The starting design is an antibody Fv modelled against a glutaredoxin family protein from unclassified Caldilineaceae.

Target sequence: MSGNMQVVLFTKTNCQLCDAIKYELLDLQAEYAFEIHEEFVETDSNAQEDEQPGVPRVHFERDGRVILCLDYPVKQVELRRAVRAEMKDRSGRQP

Starting design: VH: QVQLQESGAELVRPGASVKLSCKASGYTYTRSNSNWVKQRPGQGLEWIGNIRTANDNTNYNQKFKDKATLTVDKSSNTAYIQLSSPTSEDSAVYYCTRARYGAIYWGQGTTLTVSA VL: DIQLTQSPALMSASPGEKVTMTCSASSSVNFMYWYQQKPRSSPKPWIYLTSNLASGVPARFSGSGSGTSYSLTISSMEAEDAATYYCQQDYSGTWTFGGGTKLELK

Predicted complex (target, then binder):
């Protein structure tokens, strides 16, 4: 049995688009089985933009591997479509 | 920036077990796998296996399953590879890797020389 | 195991030329990773998740592909681009590497 899908949200503080994606993930989690992990692409004052991904960005991961990448700026429709394609619903049924 | 510091070069006699280390720093993603790669002089890259830092689960290339043992010490963020019963075919550079943001970063490599 | 075949094994290019090298997988994968390696140096992340440039990689590089066919392109060759490039996949939970493309400055 493979492990649960993990959804990694790359985010930062004071990011309205990132927050919208987080809330969408929480809503989808009611219907689909996955874990949510937030990774803050932190605003180290000397961090260079080319060293960090743009946010919001979402990776679907299983067993430490990236299965799918939704590049920034991720949109809610794109996220919903990807979740429905890749996740089991809570009844265990594949879409 | 992810930095991977591997242990220093090793010269060992055939059959003498050896353990190489790889300490990660500047790294914030503890859920990534630690992968190990072998490269003999003038040759390509061979995957040895990985260990998932979150749960110690290992996955090995079949070629190396009786040669290599992968472990991790989470408290020091250090990965290890132990090579059993080394022969001259094990003389190579051994790299460790860790992922950040989907990119895969490599240590500087540890040269292992098994004396003839 | 998913086999990766890189083509060509050896190529050369003059400064300013467009360079394209390929990586073919024996079965479909979801992403391709590319590494640059110079003599006596460790491989460096170059392109990850098929088309993302790693930190510090010049914009003249690009990656593309899907399924079984992937490529790395340099829009205009520079002397510093001479190196060996390896492709790698992790789709099956195991890693495999291509045999490498050695790119030389002409």
């Amino acid at each position: 049995m493979s492990g649960n899908m993990q959804v990694v949200l790359f985010t930062k503080t004071n990011c309205q688009l990132c927050d919208a994606i987080k809330y969408e993930l929480l809503d989808l989690q009611a219907e689909y089985a996955f874990e949510i992990h937030e990774e803050f692409v932190e605003t180290d004052s000397n961090a260079q933009e080319d060293e960090q991904p743009g946010v919001p960005r979402v990776h679907f991961e299983r067993d430490g591997r990236v299965i799918l990448c939704l590049d920034y700026p991720v949109k809610q429709v794109e996220l919903r479509r990807a979740v429905r394609a890749e996740m089991k619903d809570r009844s265990g049924r594949q879409p | 920036q992810v930095q991977l510091q591997e242990s220093g070069a090793e010269l060992v006699r055939p059959g003498a077990s050896v353990k190489l280390s790889c300490k990660a720093s500047g790294y914030t993603y503890t859920r990534s796998n630690s992968n190990w790669v072998k490269q003999r002089p003038g040759q390509g890259l061979e995957w040895i296996g990985n260990i998932r830092t979150a749960n110690d689960n290992t996955n090995y290339n079949q070629k190396f399953k009786d040669k290599a043992t992968l472990t991790v010490d989470k408290s020091s963020n250090t990965a290890y590879i132990q090579l059993s019963s080394p022969t001259s075919e094990d003389s190579a550079v051994y790299y460790c890797t860790r992922a950040r943001y989907g990119a895969i970063y490599w240590g500087q490599g540890t040269t292992l020389t098994v004396s003839a | 195991d998913i086999q990766l075949t890189q083509s060509p094994a050896l190529m050369s290019a003059s400064p300013g030329e467009k360079v394209t090298m390929t990586c073919s997988a024996s079965s479909s994968v979801n992403f391709m990773y590319w590494y640059q390696q110079k003599p006596r140096s460790s491989p460096k992340p170059w392109i990850y998740l098929t088309s993302n440039l790693a930190s510090g990689v010049p914009a003249r590089f690009s990656g593309s592909g899907s399924g079984t066919s992937y490529s790395l392109t340099i829009s205009s060759m520079e002397a510093e681009d001479a190196a060996t490039y390896y492709c790698q996949q992790d789709y099956s939970g195991t890693w495999t590497f291509g045999g490498g493309t050695k790119l030389e400055l002409k």

Residues are numbered sequentially along each chain, not by an antibody scheme. All structures and outcomes here are computed predictions, untested by experiment.

Heavy-chain Y29 and R31 meet the target's strands around H37, E39 and E61, while heavy-chain N33 and R52 hold its loop at D63. Heavy-chain Y101 rests against target F10, Q52 and P53. Light-chain N30, F31 and L49 line the target strand from V66 to C69. Each step alters the incumbent, the best design so far.

## Step 1: light-chain N52K

Problem: What does light-chain N52K, in CDR-L2, do to the starting design?

Solution: The predicted effect is positive. Asparagine only grazes target R57 and D71. Lysine forms a salt bridge with D71 and lies against R57, and heavy-chain Y101 gains a backbone hydrogen bond to R57. Reaching D71 probably outweighs the nearby like charge. This variant becomes the incumbent.

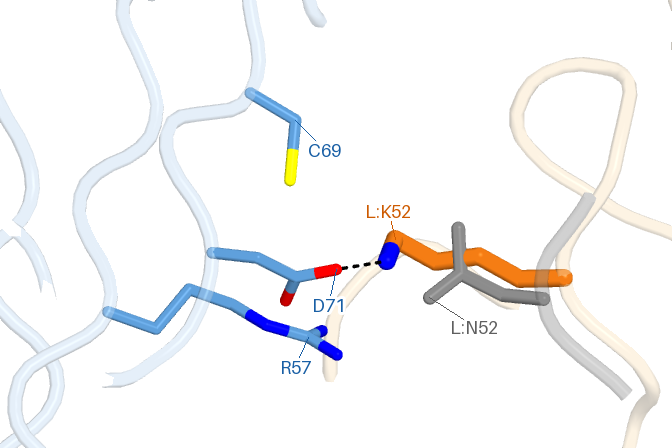
Light-chain N52K near target R57 and D71, with the old side chain gray, the new one orange and target residues blue. Only one of the repeated predictions is pictured each time, with dashes for its possible hydrogen bonds; the text counts only contacts that most of the models share.

## Step 2: heavy-chain N33H

Problem: How does heavy-chain N33H fare in CDR-H1?

Solution: It ranks worse and is dropped. Asparagine hydrogen-bonds to the backbone of target D63, whereas histidine merely leans on G64. Heavy-chain R52 also loses its bond to target Q6. The ring seems unable to reproduce the amide's geometry.

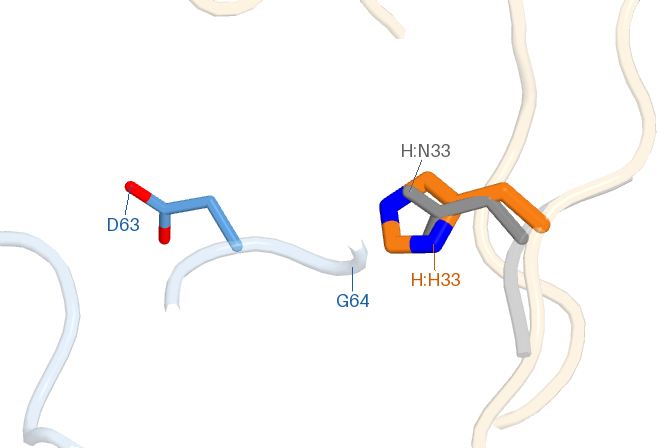
Heavy-chain N33H beside target D63 and G64.

## Step 3: heavy-chain Y101K

Problem: What follows from heavy-chain Y101K in CDR-H3?

Solution: The modelled interface deteriorates, so the incumbent stays. Tyrosine covers target F10, V41, Q52 and P53. Lysine keeps F10 and pairs with D44, but brings positive charge near R57, and the pose shifts. A salt bridge apparently cannot replace the ring's broad contact.

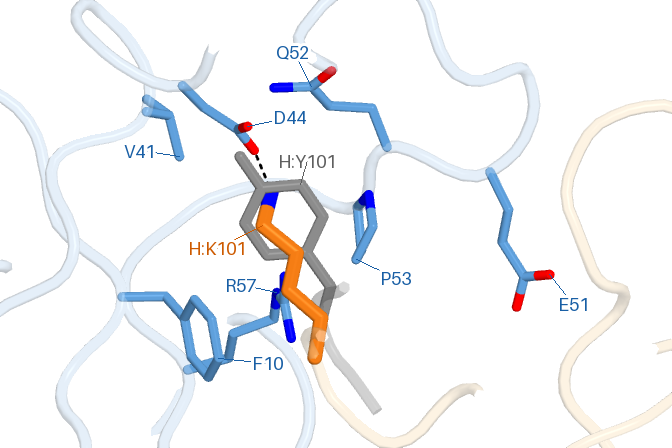
Heavy-chain Y101K among target F10, D44, P53 and R57.

## Step 4: light-chain L49N

Problem: What is the effect of light-chain L49N in CDR-L2?

Solution: It is far inferior by the score and is discarded. Leucine sits against target V66 and C69. The variant cannot be placed reliably, so its contacts are unknown, but a polar amide is plausibly a poor partner for this nonpolar patch.

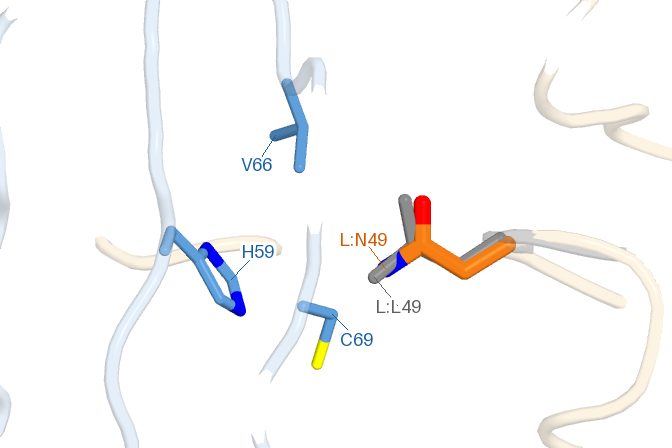
Light-chain L49N, overlaid on the earlier pose, near target V66 and C69.

## Step 5: heavy-chain R52Q

Problem: How does heavy-chain R52Q, in CDR-H2, compare?

Solution: It ranks about level, and the incumbent stays. Arginine hydrogen-bonds to target Q6 and the D63 backbone. Glutamine gives up these bonds but still touches D63, while heavy-chain R100 picks up target A47. The lost bonds appear dispensable here.

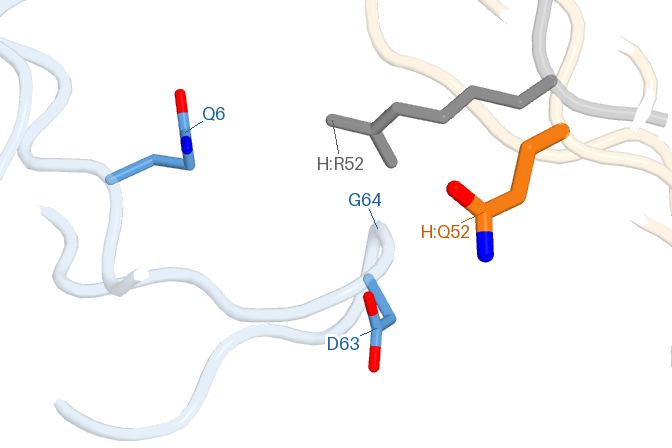
Heavy-chain R52Q near target Q6 and D63.

## Step 6: light-chain F31N

Problem: What happens with light-chain F31N in CDR-L1?

Solution: The substitution is predicted to impair binding and is not kept. Phenylalanine spans target V66, I67 and L68, while asparagine only brushes V66 and I67. This hydrophobic strand likely needs a larger, nonpolar partner.

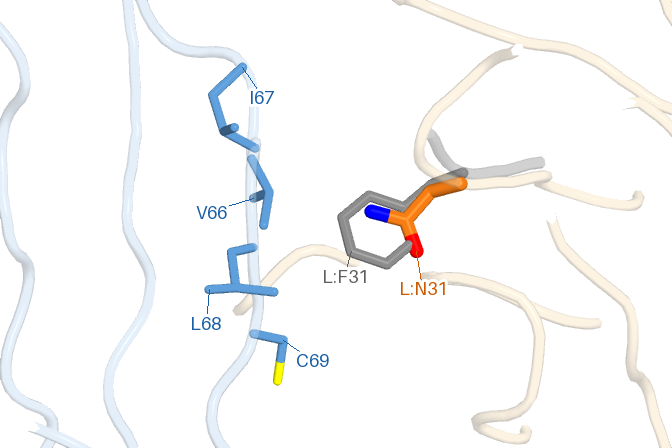
Light-chain F31N along target V66, I67 and L68.

## Step 7: light-chain L49M

Problem: What does light-chain L49M do in CDR-L2?

Solution: The predicted effect is neutral, so leucine stays. Methionine preserves the contacts with target V66 and C69 and also reaches H59. Taken with step 4, this suggests that nonpolar character matters more than exact shape.

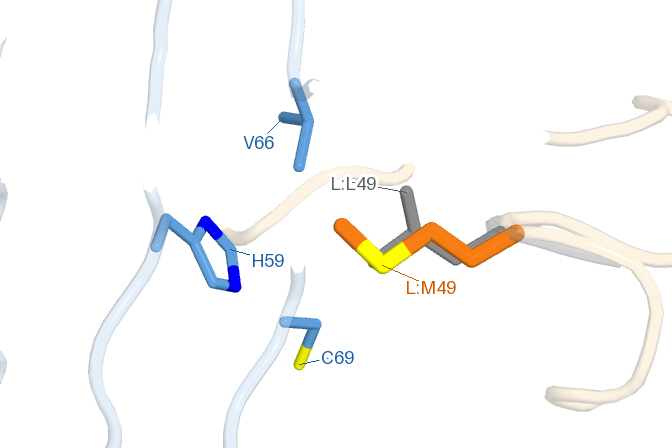
Light-chain L49M against target H59, V66 and C69.

## Step 8: light-chain K52H

Problem: How does light-chain K52H fare in CDR-L2?

Solution: The modelled interface improves. Histidine replaces the salt bridge to target D71 with a hydrogen bond and close contact, and the like-charge pairing with R57 disappears. Light-chain D90 also engages target R65, though heavy-chain Y27 and Y101 let go of target E39 and V41, respectively. Holding D71 without repelling R57 may explain the gain. This is the new incumbent.

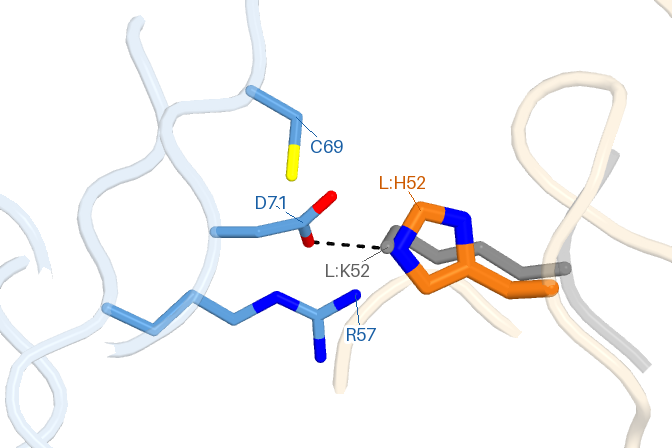
Light-chain K52H near target R57 and D71.

## Step 9: heavy-chain N33S

Problem: What follows from heavy-chain N33S in CDR-H1?

Solution: It ranks far worse and is set aside. Serine loses the hydrogen bond to the target D63 backbone and hardly reaches that residue. Bonds from heavy-chain R52 to target Q6 and light-chain D90 to target R65 also go. With histidine faring poorly too, asparagine's particular reach seems important.

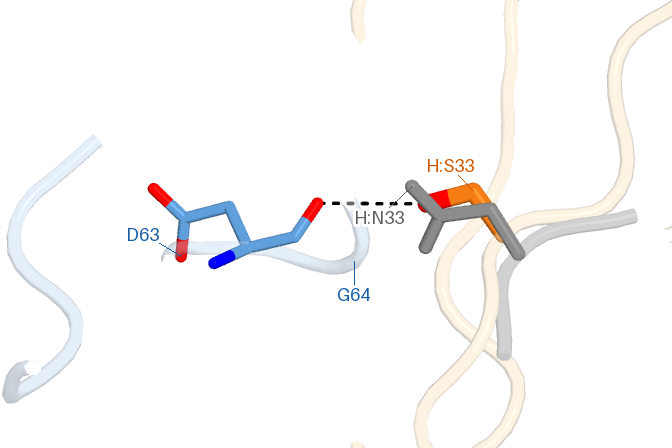
Heavy-chain N33S beside target D63 and G64.

## Step 10: heavy-chain Y105H

Problem: How does heavy-chain Y105H, in CDR-H3, compare?

Solution: It is inferior by the score, leaving the incumbent unchanged. Tyrosine hydrogen-bonds to E51 in a target helix, which the shorter histidine scarcely contacts. Light-chain D90 also releases target R65. Tyrosine's length probably lets its hydroxyl reach the carboxylate.

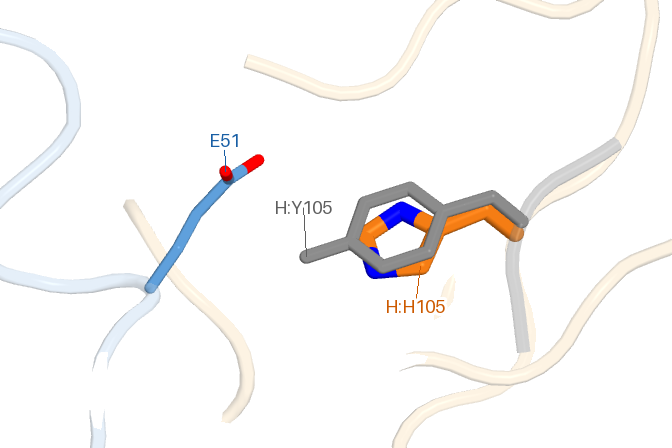
Heavy-chain Y105H near target E51.

## Step 11: heavy-chain Y29F

Problem: What is the effect of heavy-chain Y29F in CDR-H1?

Solution: The predicted effect is strongly negative, and tyrosine stays. It lies against target E39 and hydrogen-bonds to E61, whereas phenylalanine keeps no stable contact. The pose shifts, and heavy-chain R100 loses its salt bridge to target D44. Only a hydroxyl is removed, so that group likely anchors the ring on this acidic surface.

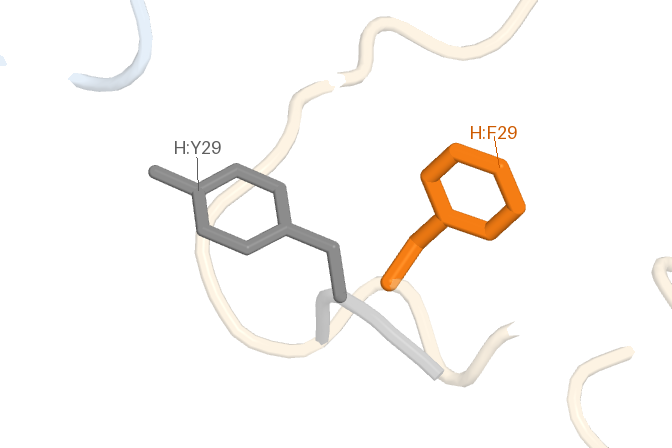
Heavy-chain Y29F, with the old binder overlaid on the new pose and no target residue close enough to draw.

## Step 12: heavy-chain Y101H

Problem: What happens with heavy-chain Y101H in CDR-H3?

Solution: The modelled interface deteriorates sharply, so the incumbent stands. Tyrosine contacts target F10, E51, Q52 and P53 and hydrogen-bonds to D44. In a shifted pose, histidine touches target V8 and F10 and bonds to E39 and E61, while heavy-chain Y29 and R31 lose their contacts with target E39 and H37. As with lysine, new polar contacts seem a poor trade for tyrosine's fit.

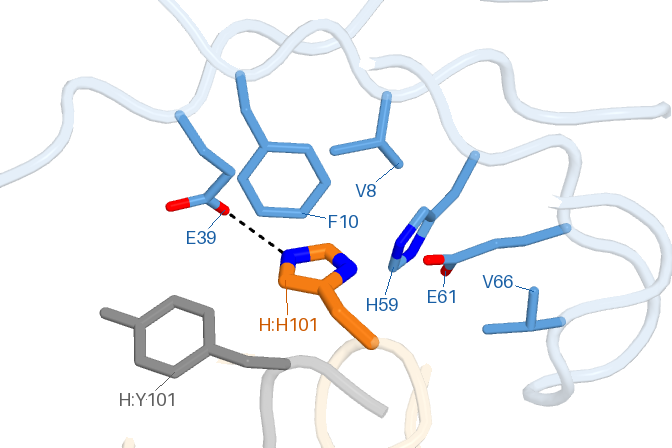
Heavy-chain Y101H near target F10, E39 and E61, with the old binder overlaid on the new pose.

## Step 13: light-chain F31N

Problem: What does light-chain F31N do in CDR-L1 now that light-chain H52 is present?

Solution: It is predicted to impair binding severely and is dropped. Again, phenylalanine's coverage of target V66, I67 and L68 shrinks to a glancing touch. Heavy-chain Y105 also loses target E51, and light-chain D90 its close contact with target R65. The ring appears important in both backgrounds.

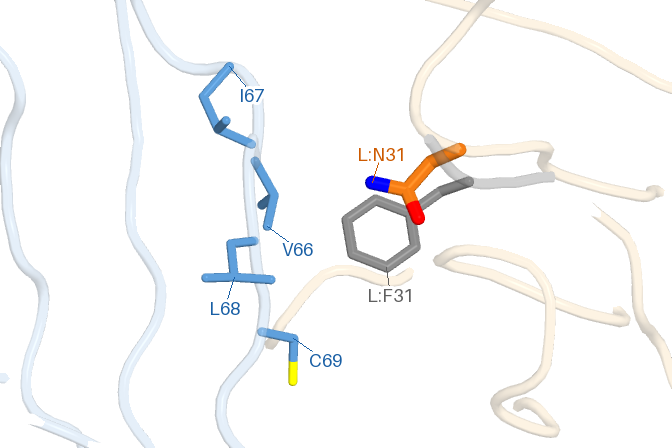
Light-chain F31N along target V66, I67 and L68.

## Step 14: light-chain G93Y

Problem: How does light-chain G93Y fare in CDR-L3?

Solution: It ranks worse and is not adopted. Glycine just skims target R65. Tyrosine settles against D63 and R65, and heavy-chain Y101 regains target V41, but light-chain D90 loses its backbone hydrogen bond to R65. The added bulk may disturb the loop, offsetting the extra contact.

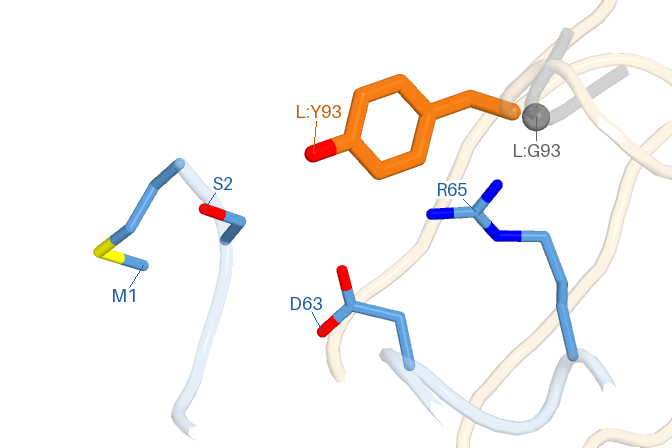
Light-chain G93Y near target D63 and R65.

## Step 15: light-chain Y48D

Problem: What follows from the framework substitution light-chain Y48D?

Solution: It is far inferior by the score, and the incumbent stays. Tyrosine has only slight contact with target R57, and aspartate, despite its complementary charge, makes no lasting contact. Heavy-chain Y29, R31 and R52 lose contacts with target E39, H37 and Q6. The local contacts do not explain so large an effect, though tyrosine may support the neighbouring loops.

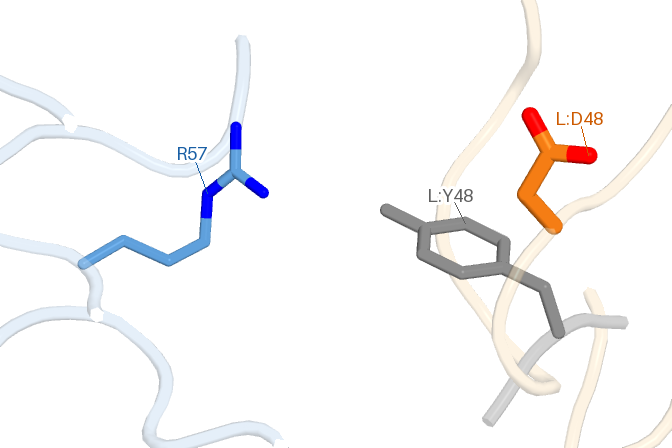
Light-chain Y48D near target R57.

## The final design

The best design comes from step 8 and differs from the start only by light-chain N52H. It ranks far better than the start, and its interface is predicted with confidence.

Final design: VH: QVQLQESGAELVRPGASVKLSCKASGYTYTRSNSNWVKQRPGQGLEWIGNIRTANDNTNYNQKFKDKATLTVDKSSNTAYIQLSSPTSEDSAVYYCTRARYGAIYWGQGTTLTVSA VL: DIQLTQSPALMSASPGEKVTMTCSASSSVNFMYWYQQKPRSSPKPWIYLTSHLASGVPARFSGSGSGTSYSLTISSMEAEDAATYYCQQDYSGTWTFGGGTKLELK

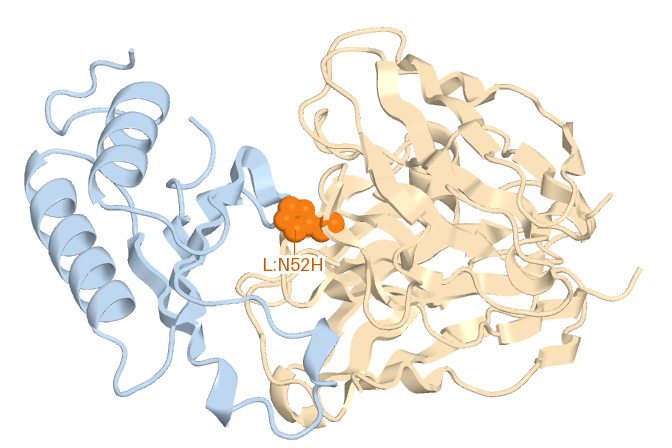
The final complex, with the target pale blue, the binder pale orange and the changed side chain as orange spheres.

## What this target wants

On the light chain, the predictions favor nonpolar side chains along target V66 to C69: phenylalanine at 31 and leucine or methionine at 49. Position 52 does best with histidine, which bonds to target D71 without lysine's charge beside R57.

On the heavy chain, they favor tyrosine at 29 for target E39 and E61, at 101 for the surface around F10, D44 and P53, and at 105 for E51. Asparagine at 33 suits the target D63 backbone, while position 52 accepts arginine or glutamine.

The predictions argue against polar amides on the hydrophobic strand, shortening these tyrosines or removing their hydroxyls, bulk at light-chain 93, and aspartate at light-chain 48.